# Mutating a nanobody against a 4'-phosphopantetheinyl transferase domain-containing protein from Oleiagrimonas

Target: MPARASRDLSDDAVHVWRLPYRRGEGRAPLRRLLAAYLDTTSDRVQFHDGEHGRPVLRDAPTALDFNWSHSGDIALVAIARGLPQLGIDIEVSRPRPRALALAERFFAIDEHTRIAALPDTQRTDAFLRLWTAKEAVLKGLGEGLRYGLHRVAFRLVEGEPVAHAFDGPVGPPGAWQLHPLARPDFTACLAWRGAPRRVHWLHMTES

Starting nanobody and first reference, numbered sequentially: QVQLQESGGGLVQAGGSLRLSCAASGNIDDNDIMGWYRQAPGKEREFVAAIVFPVGPSYADSVKGRFTISRDNAKNTVYLQMNSLKPEDTAVYYCASLLDDYWGQGTQVTVSS

All structures and outcomes here are computed predictions, untested by experiment.

## L99I

Problem: Is complex formation favoured or disfavoured by L99I in CDR3?

Solution: Strongly disfavoured, the prediction says. The binder's Leu99 rests against target Arg96, Phe127 and Trp131, but with isoleucine no reliable complex emerges. Both side chains are hydrophobic and equal in size, so shape probably matters here. The reference stays.

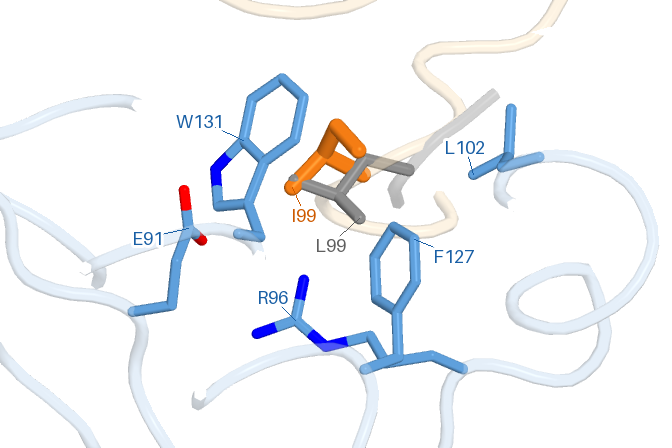
L99I near target Arg96, Phe127 and Trp131, with the old side chain gray, the new one orange and target residues blue. These views use one predicted model apiece and draw its polar contacts as dashes; some don't hold up in repeat predictions, and the text doesn't count them.

## N27D + D29K

Problem: Should N27D + D29K in CDR1 be avoided?

Solution: No, the pair greatly boosts predicted binding. The binder's Asp29 sat near the like charge of target Glu91, whereas Lys29 forms salt bridges with Asp89 and Glu91 and hydrogen-bonds to the Ile90 backbone. Binder position 27, formerly just grazing the target, now hydrogen-bonds to Tyr21 and the Gly24 backbone. Replacing repulsion with attraction plausibly helps, though neither mutation is tested alone. This variant becomes the reference.

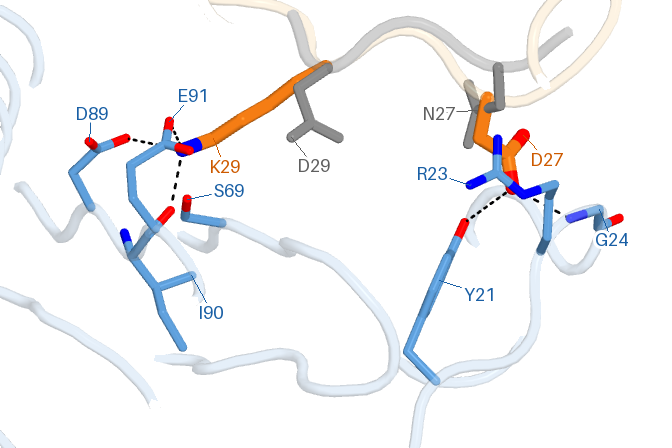
N27D + D29K with target Tyr21, Gly24, Asp89, Ile90 and Glu91.

## N31L + V55G

Problem: Is binding better after N31L in CDR1 and V55G in CDR2, or not?

Solution: It is predicted to be worse. The binder's Asn31 hydrogen-bonded to target Asp89 and Glu135, which leucine's side chain cannot do. Its Val55 lay against the target's Tyr147–Leu149 stretch, while glycine only brushes Arg146. Either loss could be responsible, and both mutations are dropped.

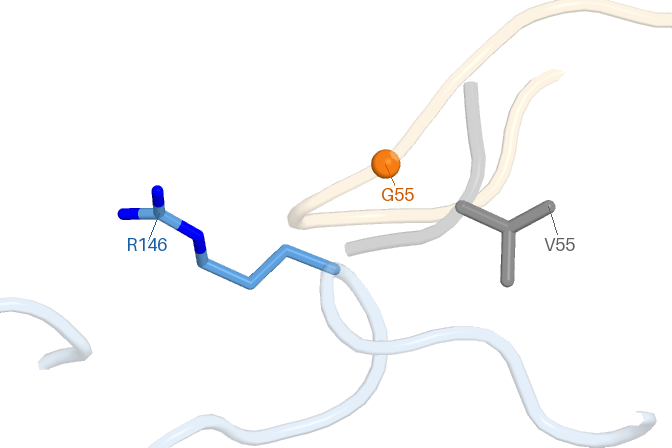
V55G near target Arg146, with the old binder laid onto the new pose.

## P57L

Problem: Could P57L in CDR2 give the binder a tighter hold?

Solution: No, the modelled hold stays similar. Leucine leans on target Arg146, which proline scarcely reached, but the binder's Leu99 loses a backbone hydrogen bond to Arg96. The two changes may offset each other. The reference stays.

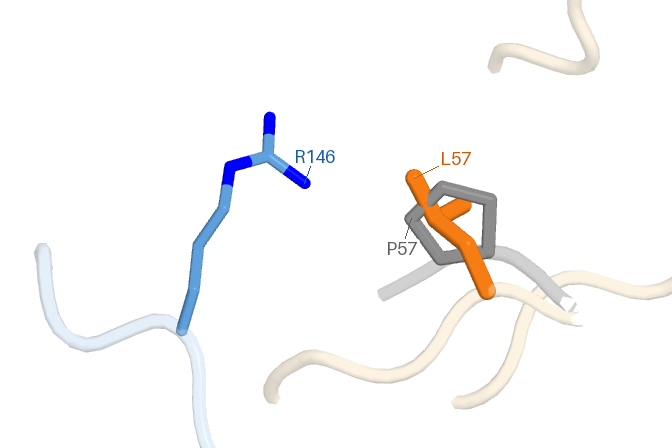
P57L beside target Arg146.

## Y59S

Problem: Is there any binding benefit from Y59S in CDR2?

Solution: Neither benefit nor harm is predicted. Tyrosine and serine alike only skim target Arg105, so the ring apparently contributes little. The reference keeps Tyr59.

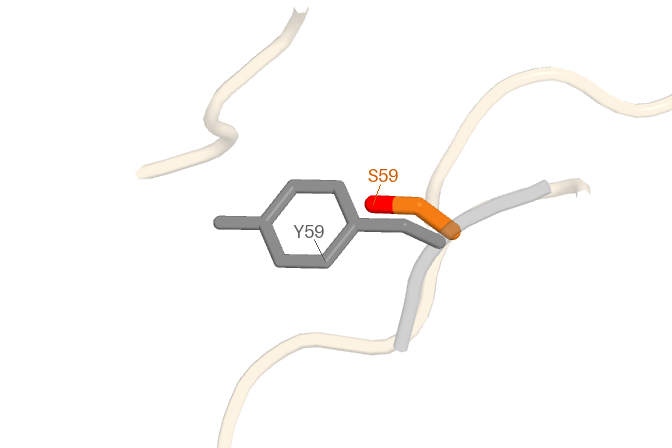
Y59S, with no target residue close enough to be drawn.

## P54G + D100N

Problem: Is complex formation favoured or disfavoured by P54G in CDR2 with D100N in CDR3?

Solution: Disfavoured, in the model. Binder position 54 trades proline's contact with target Leu138 for a backbone hydrogen bond to Tyr147. Asn100 escapes the like charge of target Glu91 but has only hydrogen bonds to Arg94 and Arg96, where aspartate had salt bridges. A floppier loop or the lost charge pairing could explain the decline. Neither mutation is kept.

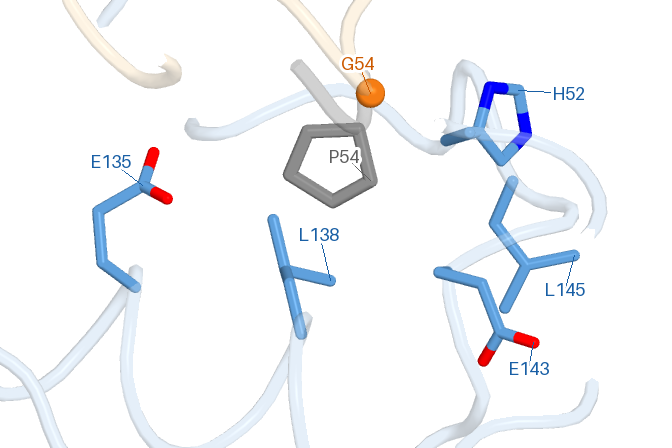
P54G with target His52, Leu138 and Leu145.

## I33R

Problem: Should I33R in CDR1 be avoided?

Solution: Not necessarily, as it is predicted to be neutral. Arginine keeps isoleucine's contact with target Trp131 but exchanges Leu102 and Phe106 for salt bridges to Asp89 and Glu135. The binder's Asn31 loses its hydrogen bonds to those same acids, so the gains and losses seem to cancel. Ile33 stays.

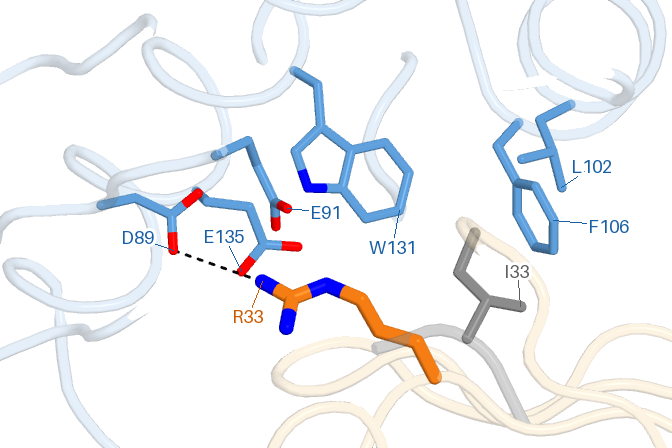
I33R among target Asp89, Leu102, Phe106, Trp131 and Glu135.

## D32K

Problem: Is binding better after D32K in CDR1, or not?

Solution: Better, by prediction. The binder's Asp32 had no lasting target contact, while Lys32 forms salt bridges with Asp89 and Glu91 and hydrogen-bonds to the Ile90 backbone. Although the binder's Lys29 gives up its bridge to Asp89, swapping an acid for a base appears to suit this acidic patch. This variant becomes the reference.

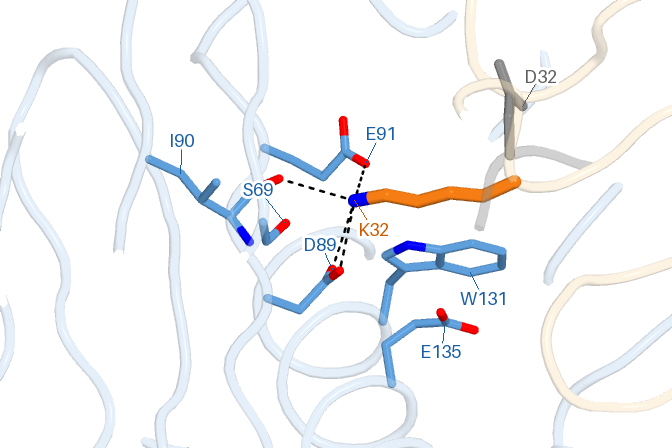
D32K with target Asp89, Ile90 and Glu91.

## A50L

Problem: Could A50L in CDR2 give the binder a tighter hold?

Solution: No, a much looser hold is expected. The binder's Ala50 sits against Phe106 on a target helix. Leucine meets Arg105 instead and the binder shifts, suggesting too little room for the larger side chain. Ala50 stays.

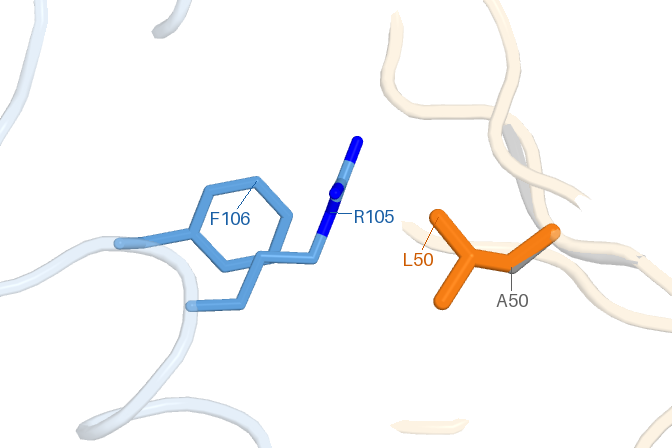
A50L near target Arg105 and Phe106, with the old binder laid onto the new pose.

## L99P

Problem: Is there any binding benefit from L99P in CDR3?

Solution: None, as it is a severe predicted liability. The binder's Leu99 nestles against target Glu91, Phe127 and Trp131, and with proline the model finds no convincing placement. Proline has less reach and constrains the backbone, so it probably cannot reproduce leucine's fit. The reference stays.

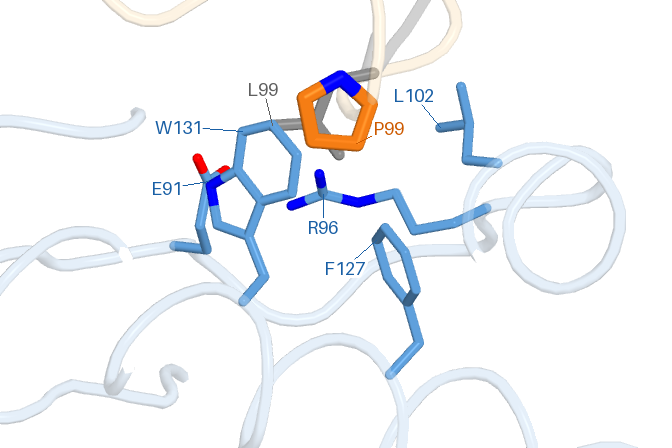
L99P near target Glu91, Phe127 and Trp131.

## G56H + D100Y

Problem: Is complex formation favoured or disfavoured by G56H in CDR2 with D100Y in CDR3?

Solution: Favoured, according to the prediction. Where the binder's Gly56 made no steady contact, histidine lies against target Arg146 and Gly148 and hydrogen-bonds to the Arg146 backbone.

Tyr100 gives up aspartate's salt bridges to target Arg94 and Arg96, but rests on Arg96, bonds to Arg94 through the backbone, and turns a like-charge encounter with Glu91 into a hydrogen bond. The pose also shifts, pairing the binder's Lys32 with target Glu135 instead of Asp89. The credit cannot be divided, and both mutations enter the reference.

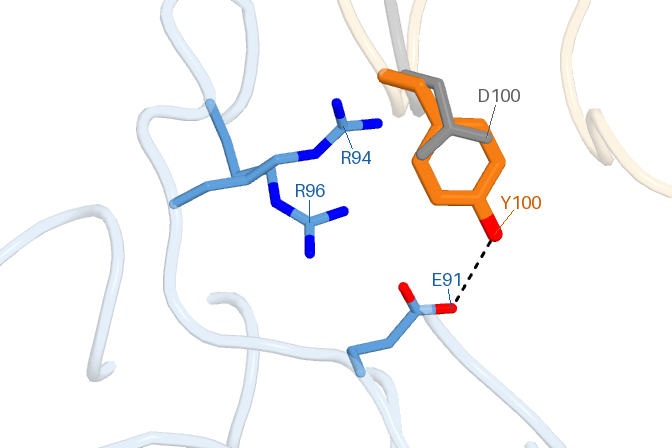
D100Y with target Glu91, Arg94 and Arg96.

## A50V + Y100L

Problem: Should A50V in CDR2 with Y100L in CDR3 be avoided?

Solution: Yes, predicted binding drops sharply. The binder's Val50 still touches target Phe106. Leu100 rests on Arg94 but lacks tyrosine's hydrogen bond to Glu91 and its contact with Arg96. That loss may matter, as may extra bulk at position 50, in keeping with A50L. The reference stays.

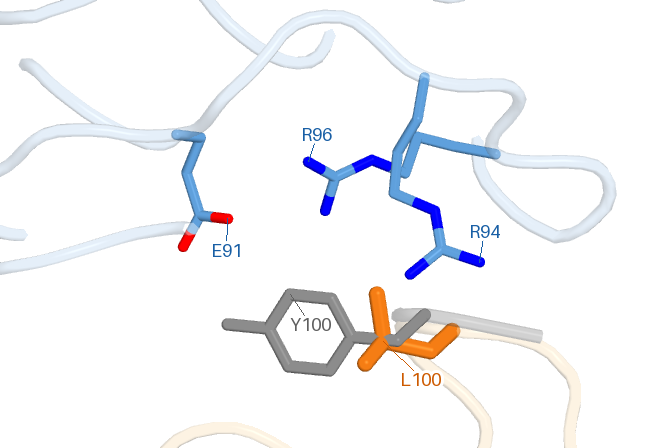
Y100L with target Glu91, Arg94 and Arg96.

## H56Y + L98Y

Problem: Is binding better after H56Y in CDR2 and L98Y in CDR3, or not?

Solution: It is predicted to be far worse. The binder's Tyr56 touches target Gly148 and His150 but loses histidine's hydrogen bond to Arg146. Its Tyr98 keeps leucine's contact with target Leu102 and adds Arg98 and Ala101, while its Lys32 leaves Trp131. The larger rings may disturb the fit despite the new contacts, though neither can be singled out. Both are dropped.

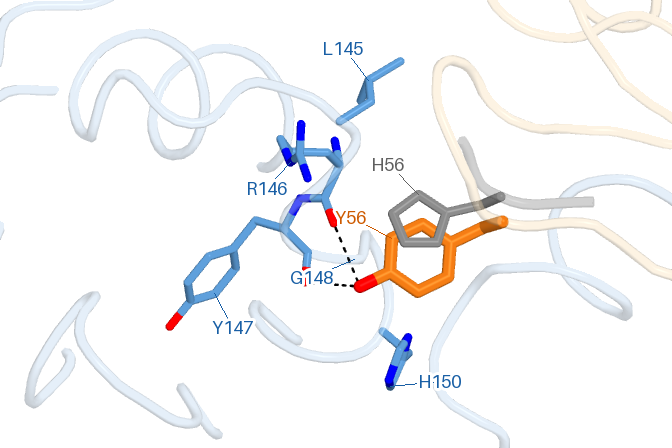
H56Y beside target Arg146, Gly148 and His150.

## S58E

Problem: Could S58E in CDR2 give the binder a tighter hold?

Solution: No, the computed hold is looser. Serine and glutamate both touch target Arg105 and Phe106, so the contacts do not explain the result. Glutamate may pay for burying a charge without gaining a salt bridge. Ser58 stays.

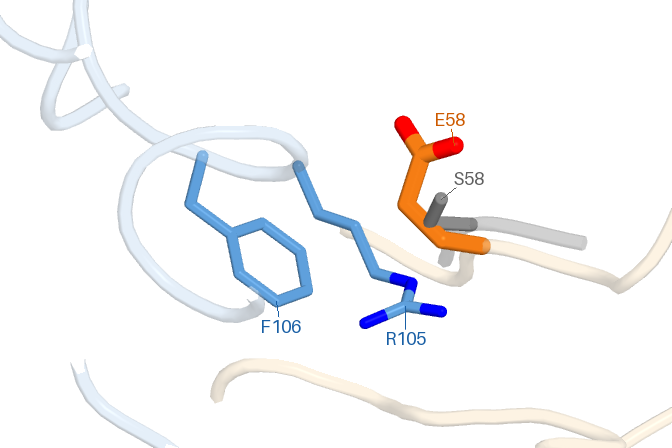
S58E against target Arg105 and Phe106.

## L99Q + D101L

Problem: Is there any binding benefit from L99Q + D101L in CDR3?

Solution: No, the pair is a major predicted liability. In the reference, the binder's Leu99 meets target Phe127 and Trp131, and its Asp101 meets Pro97. The variant yields no trustworthy complex. Polar glutamine probably suits those aromatic rings poorly, which agrees with the other Leu99 replacements, but D101L may contribute. Neither is kept.

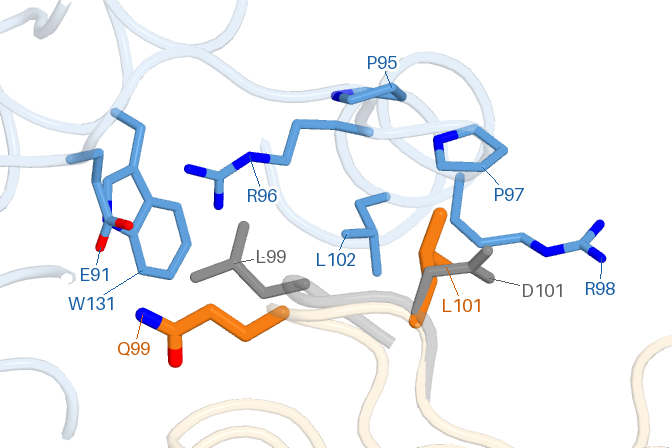
L99Q + D101L near target Arg96, Pro97 and Trp131, with the variant laid onto the reference's pose.

## What this target wants

The best design carries N27D + D29K + D32K + G56H + D100Y. It has a confidently modelled interface and is predicted to bind far better than the starting nanobody.

Final sequence: QVQLQESGGGLVQAGGSLRLSCAASGDIKDNKIMGWYRQAPGKEREFVAAIVFPVHPSYADSVKGRFTISRDNAKNTVYLQMNSLKPEDTAVYYCASLLYDYWGQGTQVTVSS

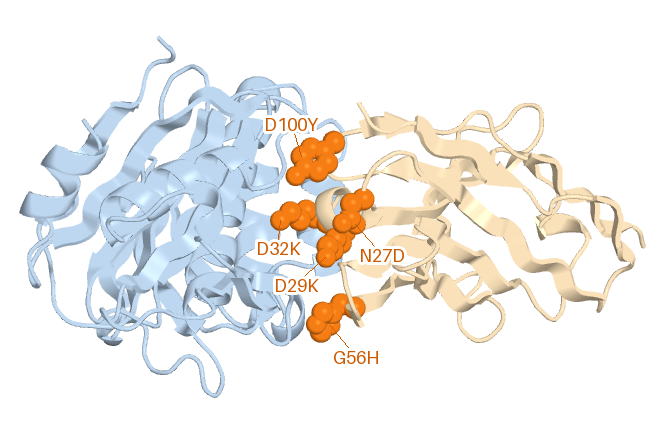
The final complex, with the target pale blue, the binder pale orange and side chains that differ from the start as orange spheres.

The predictions favour a closely fitted hydrophobic centre against the target's helices. Binder Leu99 meets Phe127 and Trp131, Leu98 meets Leu102, and Ile33, Ala50 and Val52 gather around Phe106. The framework adds support, with Phe47 on target Arg105, and Tyr37 and Trp103 on target Arg98.

Near the target's acidic Asp89, Glu91 and Glu135, the predictions favour lysine over aspartate in CDR1. The clearest case is binder Lys32, which ends up paired with Glu135, while Lys29 helped only as tested alongside Asp27. At the target's loops, they favour a pair of rings that can hydrogen-bond: binder His56 at Arg146, and Tyr100 between Arg96 and the strand residue Glu91.

The predictions argue against replacing binder Leu99, even with isoleucine, against enlarging Ala50 and against glutamate at position 58. Stripping contacts from CDR1 and CDR2 together, or putting tyrosines at both 56 and 98, also fares poorly. Binder positions 57 and 59 appear more tolerant, and arginine at 33 is accepted without gain.